Mutating a minibinder against a bacterial transferase hexapeptide repeat protein

The target was a bacterial transferase hexapeptide repeat protein, possibly one domain of it: MNTQQVDLSKYQNKLGLKNKMQRLLWRCACLFFFRPFFPGILMPWRRLVLRFFGAKMGKGAVVHASVRIWAPWNLEMGEFSCLAGDVDCYNVDKVVVGSHTTVSQKSYICTASHDVTHPRHPLVTAPVFIEDQAWIAADAFVGMGVRIGQGAVVGARAAVFRDVAPWTIVGGNPARFIKNRSLHD

The starting binder was: SDEEEEELRFMAAVMEVFAALRQGASAEEAMEMMEERLERAEEEGNEILAEYLRAFLELARRELN

The two are predicted to dock like this:
């Protein structure tokens, strides 16, 4: 007998009051610092603002003006890393972007979901780690709890739900191994 | 302009309160800090700043309840 039911009437946002206040303050800052004509258009300024709000920003890290960051205090970016335009960094949990790693335009890094096996669909979160020298191509999805290995490439419009081995290229939805990555001068 | 200056004062308040939260202040203490700033803005006749602070406090009360 099927007794399964979905019941959202008792859904509770488990994020604490402090986190809600920090989020509100960050949203206010976004209206002023990430507008096209505000002084924050310059990358050094943008890094300073992100650091003030708790992000760990390495030398030369770039965040384009149209990037959305859910919570800077959950963001770490290594040296010369990049979040390109319209990237959605949905970092309810921690997101770490390694040094010399680029997340290309429109990609979505998602650290949260809901447990669909529970009647109330409670929030679940897990961190995402994108190691050094990786490349997330345009319009890709990286799911919660995924580790993208050093030097890995995620192909455009791929959907990644499992760890990606270092120095490999994956693609498709769901993302699968394509080949090993080779660099040459 | 006076509008730009008052917007910057609002942003300074936002940053100061956020810094307090990082250093251990509670959400309630952050609310009190913003309420104090609203009172001061009203006393000083800083109408634009006061409007930003009132809007913030209205949203914050809704979020925290």
């Amino acid at each position: 007998m099927n007794t399964q039911q979905v019941d959202l009437s008792k859904y509770q946002n488990k994020l604490g009051l402090k986190n809600k206040m920090q989020r509100l303050l960050w949203r206010c800052a976004c209206l002023f610092f990430f507008r096209p004509f505000f002084p924050g258009i310059l990358m050094p300024w943008r890094r300073l603002v992100l650091r003030f709000f708790g992000a760990k920003m390495g030398k030369g890290a770039v965040v384009h003006a149209s990037v959305r960051i859910w919570a800077p205090w959950n963001l770490e970016m290594g040296e010369f890393s990049c979040l390109a335009g319209d990237v959605d960094c949905y970092n309810v949990d921690k997101v770490v972007v390694g040094s010399h790693t680029t997340v290309s335009q429109k990609s979505y890094i998602c650290t949260a979901s809901h447990d669909v096996t529970h009647p109330r669909h409670p929030l679940v979160t897990a961190p995402v780690f994108i190691e050094d020298q990786a490349w997330i191509a345009a319009d890709a999805f990286v799911g919660m709890g995924v580790r993208i290995g050093q030097g890995a490439v995620v192909g455009a419009r791929a959907a990644v739900f499992r760890d990606v081995a270092p120095w490999t290229i994956v693609g498709g939805n769901p993302a699968r191994f394509i080949k090993n990555r080779s660099l040459h001068d | 302009s006076d509008e730009e200056e008052e917007e910057l004062r609002f942003m300074a308040a936002v940053m100061e309160v956020f810094a307090a939260l990082r250093q251990g202040a509670s959400a309630e203490e952050a609310m009190e800090m913003m309420e104090e700033r609203l009172e001061r803005a009203e006393e000083e006749g800083n109408e634009i700043l006061a409007e930003y602070l009132r809007a913030f406090l209205e949203l914050a009360r809704r979020e925290l309840n």

None of these binders was made or tested, so every structure and outcome is a prediction.

Step 1. When the binder underwent E63W, its complex with the target was predicted to form less readily. E63, on the binder's third helix, had made a salt bridge with target R27. Tryptophan lay against target K20 and R27 and hydrogen-bonded to the K20 backbone, but that apparently did not repay the lost charge pair. The starting design remained the parent, the best design so far.

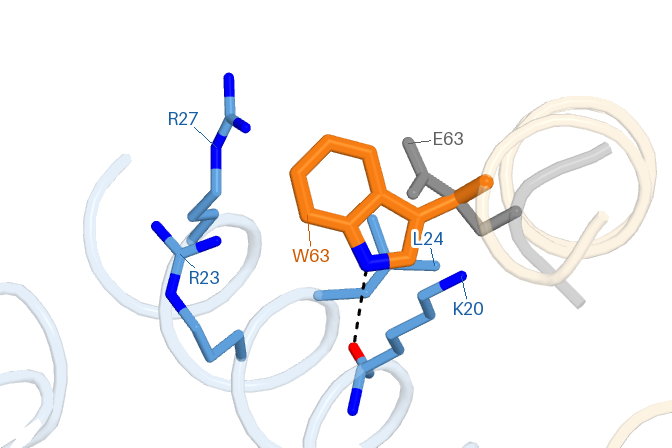
E63W beside target K20, R23, L24 and R27, with the old side chain gray, the new one orange and target residues blue. Throughout, dashed lines are the polar contacts of just the one model drawn; a bond that most other predictions lack is treated as absent in the text.

Step 2. With E7F/A30G in place, the binder was predicted to outbind the parent. On the first helix, E7 had only grazed target F32 and R35, whereas phenylalanine settled against F32. On the second, glycine gave up most of alanine's contact with target M21. Binder F10 also left target F32, and binder L21 stopped packing against target K18. Pairing two aromatic rings may have outweighed these losses, though the mutations were not separated. This became the parent.

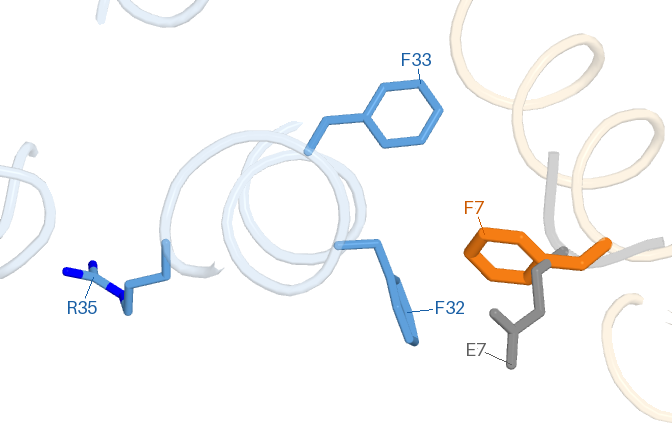
E7F beside target F32, F33 and R35.

Step 3. Relative to the parent, N46K/E51R gave an equivalent binder in the prediction. Position 46 lay in a loop and position 51 on the third helix, and neither held a lasting contact with the target before or after. The added positive charge presumably sat too far away to matter, and the pair was not kept.

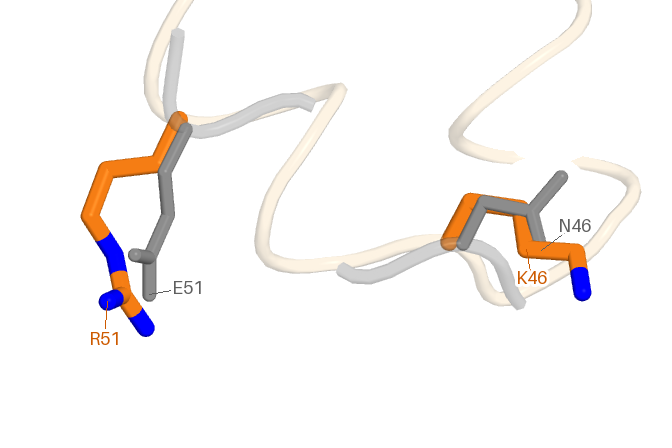
N46K/E51R, with no target residue near enough to draw.

Step 4. The L8I/R22Y variant was computed to bind far more loosely than the parent. Both original residues lay on the first helix at the fringe of the interface, L8 brushing target F33 and R22 skimming target Q22, F52, F53, G54 and W73. The variant could not be placed reliably on the target, so there were no new contacts to show which mutation did the harm. Both were dropped.

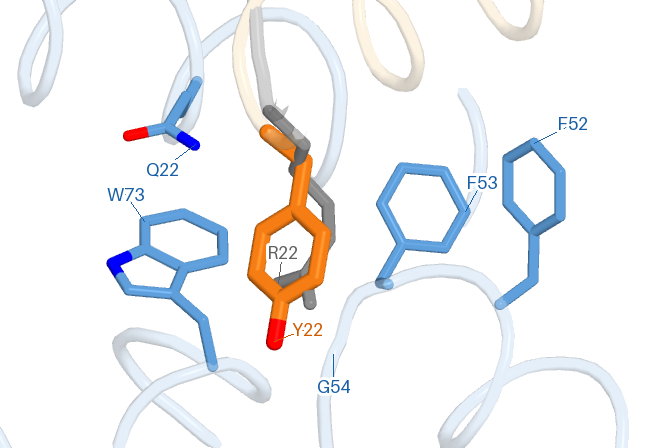
R22Y beside target Q22, F52, F53, G54 and W73.

Step 5. With L59Q in place, predicted binding fell. L59, on the third helix, had rested against target L24, and glutamine still did, while binder R22 gained a hydrogen bond to the backbone of target F52. A polar amide is probably a poorer neighbor for leucine than another hydrocarbon side chain, even when the contact survives. The parent kept L59.

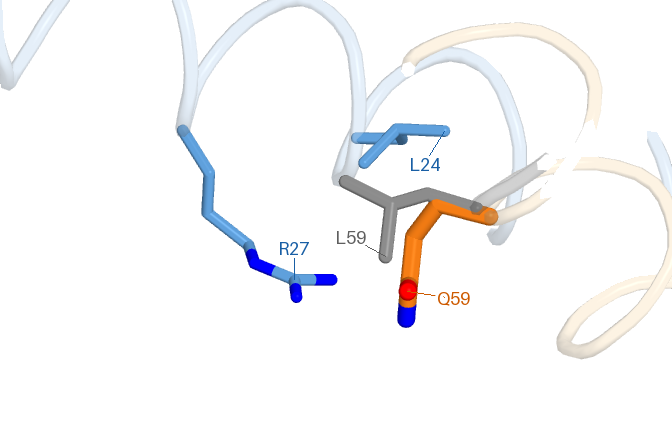
L59Q beside target L24 and R27.

Step 6. For binding to the target, S1G was predicted to be neutral. Neither serine nor glycine at the binder's N-terminus engaged the target in any steady way, so removing the side chain seemed to cost the interface nothing. The parent was unchanged.

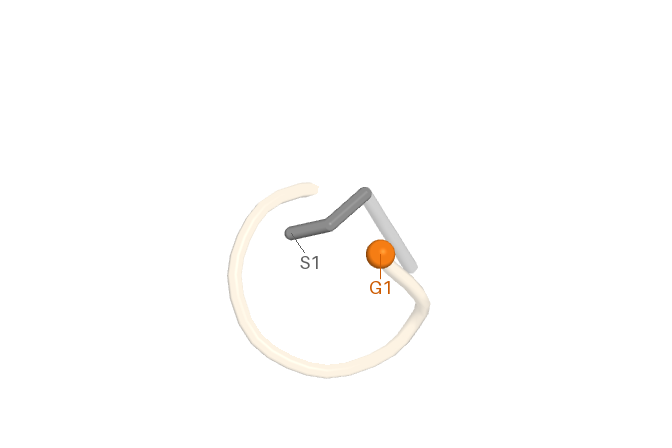
S1G, with no target residue near enough to draw.

Step 7. When the binder took on A25V/L59K, the complex was expected to form less readily. Loop residue 25 kept its hydrogen bond to target K18, a bond made through the binder's backbone and so available to valine as well. Lysine at 59 still lay against target L24, but brought a charge to a greasy contact. That was a plausible cause, although this step alone could not assign the blame. Neither mutation was kept.

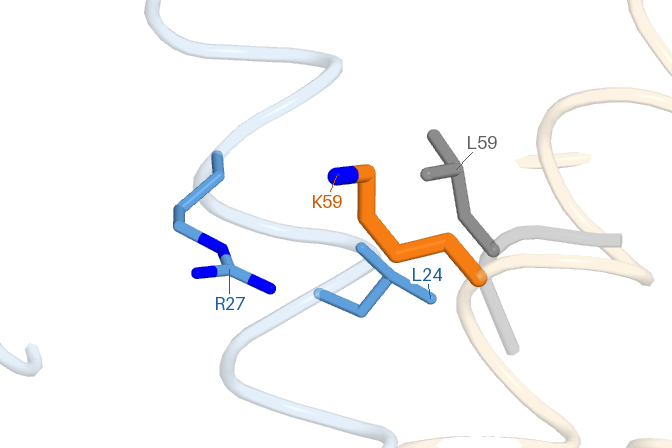
L59K beside target L24 and R27.

Step 8. With F18L/A27R in place, the modelled binder fell far short of the parent. F18, on the first helix, had nestled among target Q22, L25, F52, F53 and W73, while A27, on the second, had touched target L17. No dependable bound arrangement emerged for the variant. Losing the ring, putting a long charged side chain beside a leucine, or both could have been responsible, and the parent stood.

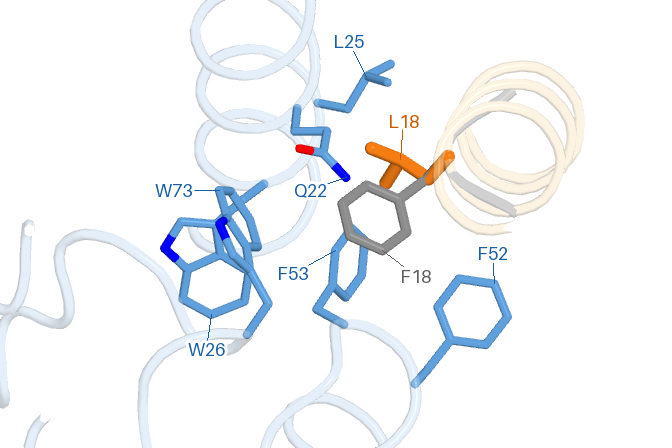
F18L, laid onto the parent's pose, among target Q22, L25, W26, F52, F53 and W73.

Step 9. Relative to the parent, M31W/L59W made a binder of about equal predicted strength. W31, on the second helix, kept methionine's contact with target M21, and W59 reached target R27 as well as L24. Binder A27, E63 and L64 gained contacts with target K18, L24 and K20, respectively. However, binder M11 lost target F32, and binder F56 lost target M21 and L24. The bulky rings seemed to redistribute the packing without improving it, and were not carried forward.

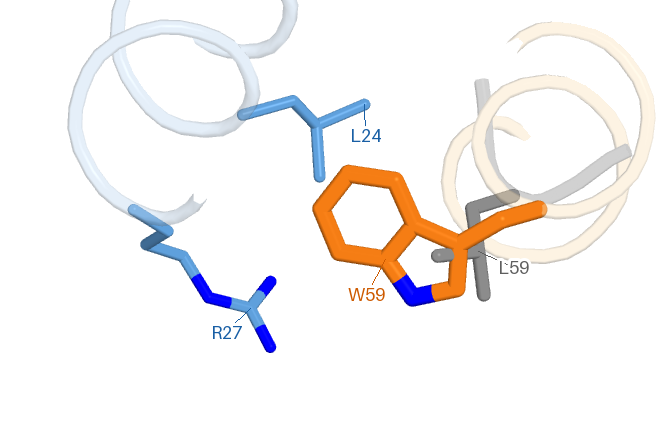
L59W beside target L24 and R27.

Step 10. The F7H/L21I variant came out far looser than the parent in the prediction. Histidine still met target F32. Isoleucine, on the first helix, kept leucine's backbone hydrogen bond to target K18 and its contacts with target M21 and Q22, and added packing against K18. Binder A25, however, lost its own backbone bond to K18. A more polar ring at 7 or branching close to the backbone at 21 might have done the damage. Both were discarded.

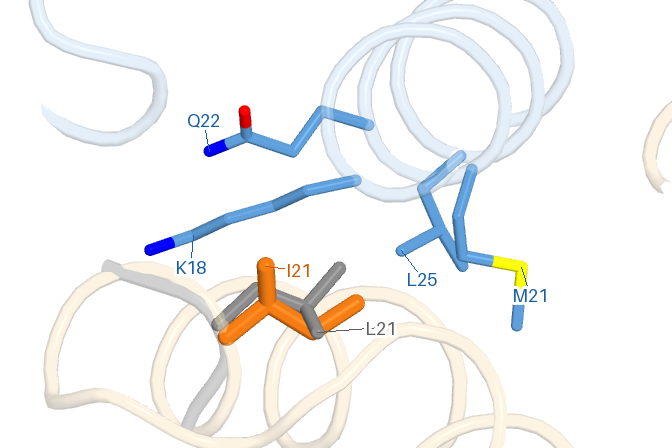
L21I beside target K18, M21, Q22 and L25.

Step 11. With A25Q in place, computed binding stayed level. Alanine's backbone had hydrogen-bonded to target K18, whereas glutamine made only glancing contact with that residue. This suggested that the loop's bond was dispensable, and that its loss alone was unlikely to explain step 10. The parent kept A25.

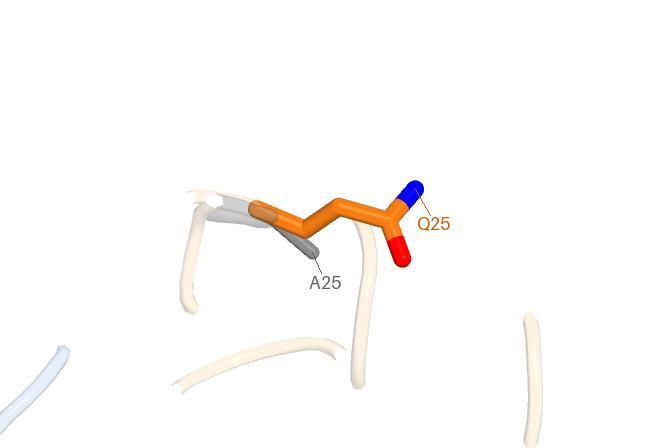
A25Q, with no target residue near enough to draw.

Step 12. For predicted binding to the target, F18L alone was severely detrimental. As in step 8, the binder found no convincing position on the target, so A27R was not needed for that collapse. Leucine is hydrophobic too, but it probably could not fill the space that phenylalanine's broad, flat ring occupied beside target L25 and the aromatic F52, F53 and W73. F18 stayed.

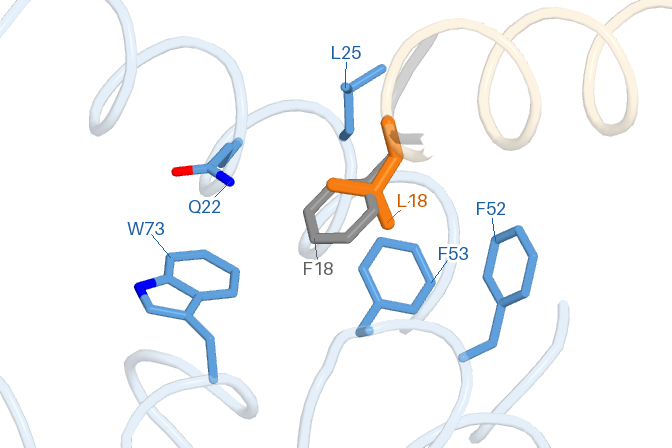
F18L among target Q22, L25, F52, F53 and W73.

Step 13. When the binder underwent E5R, the complex was predicted to form about as readily as before. Although position 5 belonged to the first helix, which supplied much of the interface, neither side chain made sustained contact with the target. Even a charge reversal was apparently tolerated there, but it was not adopted.

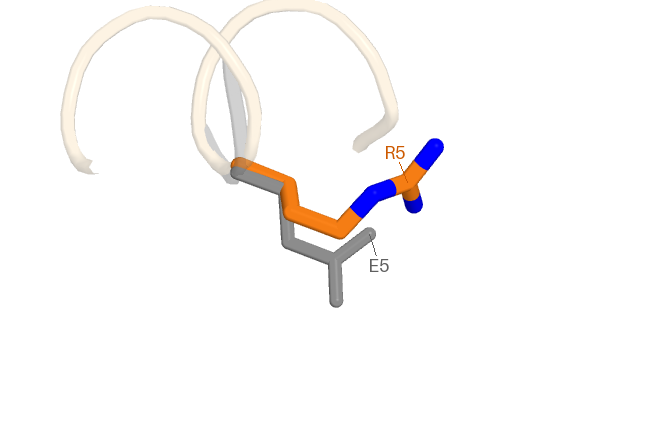
E5R, with no target residue near enough to draw.

Step 14. With L59K alone in place, the binder was predicted to underperform the parent. Lysine preserved the contact with target L24 but brought its positive charge close to target R27. Repulsion may have contributed, yet uncharged glutamine had also lost ground here, so the simpler shared explanation was a loss of hydrophobic character. The parent again kept its leucine.

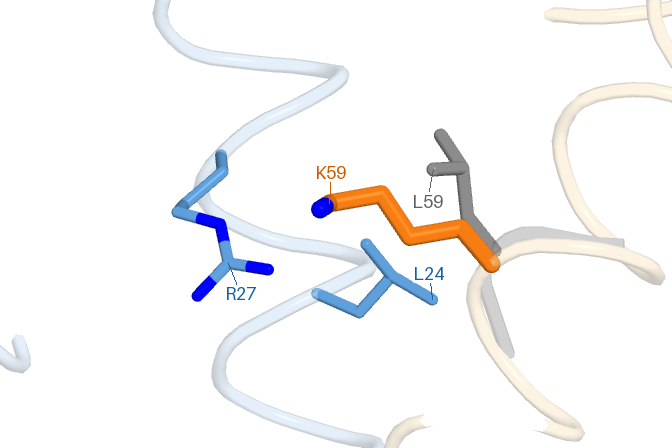
L59K beside target L24 and R27.

Step 15. Relative to the parent, R22A/E63Q made a far poorer binder in the prediction. Of arginine's light contacts around the target's aromatic cluster, alanine retained only a brush with target Q22. Glutamine gave up the salt bridge and merely grazed target K20, L24 and R27. Both positions had been changed in earlier setbacks, so either or both could have mattered. The pair was rejected.

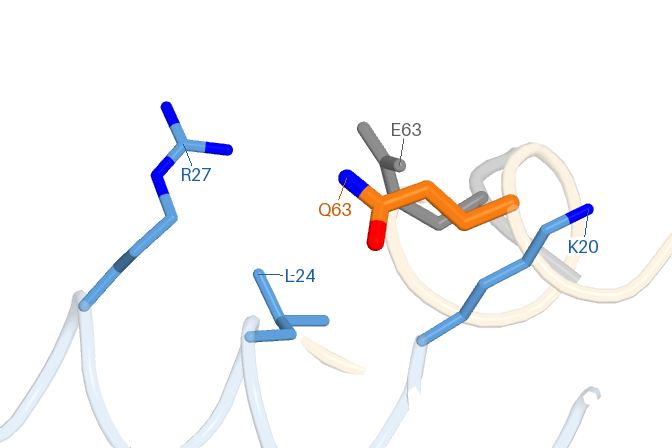
E63Q beside target K20, L24 and R27.

Step 16. The I48H variant was computed to bind more tightly than the parent. Neither isoleucine nor histidine at this third-helix position held a steady contact with the target, so the contacts did not explain the gain. An effect on the binder's own fold was conceivable, but only a guess. I48H joined E7F/A30G in the new parent.

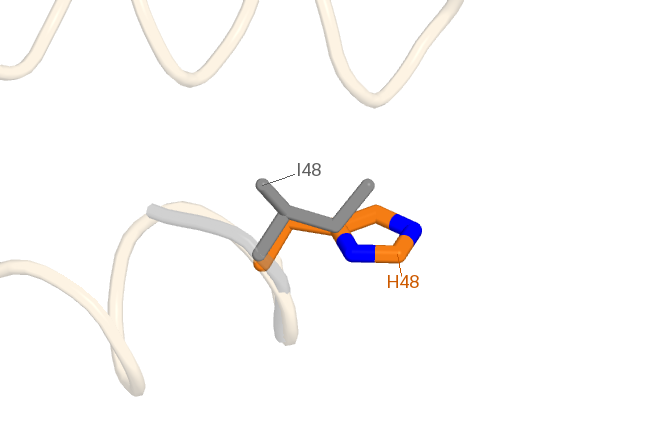
I48H, with no target residue near enough to draw.

Step 17. With F7E/L21M in place, predicted binding fell steeply. Glutamate still touched target F32 and even formed a salt bridge with target R35. Methionine kept the backbone bond to target K18 and the contacts with target M21 and Q22, and also leaned on K18. As in step 10, the contacts looked richer while the outcome was far worse. Side-chain fit may have mattered more, though the two effects could not be untangled. Neither mutation was kept.

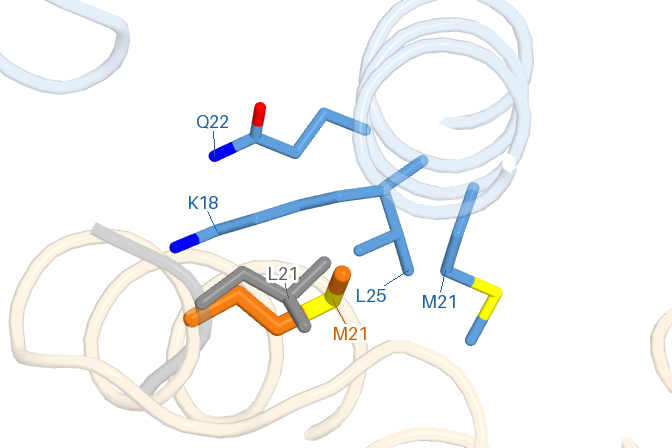
L21M beside target K18, M21, Q22 and L25.

Step 18. For binding to the target, F7V was predicted to be detrimental. Valine still reached target F32, and binder V14 gained a contact with target C28, but a small branched side chain probably covered the target's ring less well than phenylalanine had. This single mutation supported a real contribution from F7, which was retained.

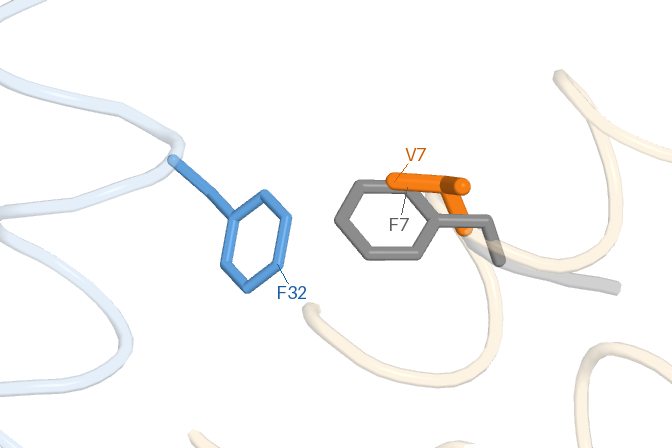
F7V beside target F32.

The best design overall came from step 16, carried E7F/A30G/I48H, and was predicted to bind far better than the start, with a confidently modelled interface. Its sequence was: SDEEEEFLRFMAAVMEVFAALRQGASAEEGMEMMEERLERAEEEGNEHLAEYLRAFLELARRELN

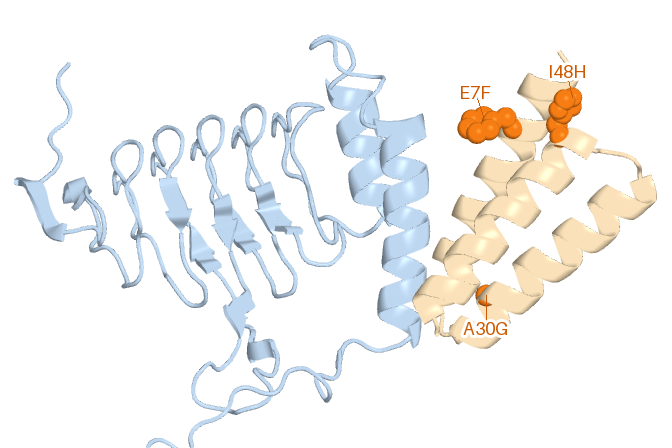
The whole final complex, with the target pale blue, the binder pale orange and the side chains that differ from the start as orange spheres.

Taken together, the predictions favored a hydrophobic binder face laid across the target's helices. The clearest requirement was phenylalanine at binder position 18, against target F52, F53 and W73, where even leucine would not do. They also favored phenylalanine at 7 against target F32, and a nonpolar residue at 59 against target L24. Glutamate at 63, paired with target R27, fared better than the designs that replaced it. Histidine at 48 helped for no visible reason, while glycine at 30 was never judged alone.

Binder L21 and R22 looked worth preserving, although they were changed only in double mutants. Binder F10, M11, V14, M15, V17, A27, M31, F56 and L64 completed the modelled nonpolar face, mostly without being varied. What the predictions argued against was shrinking the rings at 7 and 18, putting a polar or positive side chain at 59, and giving up the negative charge at 63. Extra bulk at 31 and 59 together, or extra positive charge away from the interface, brought no predicted gain.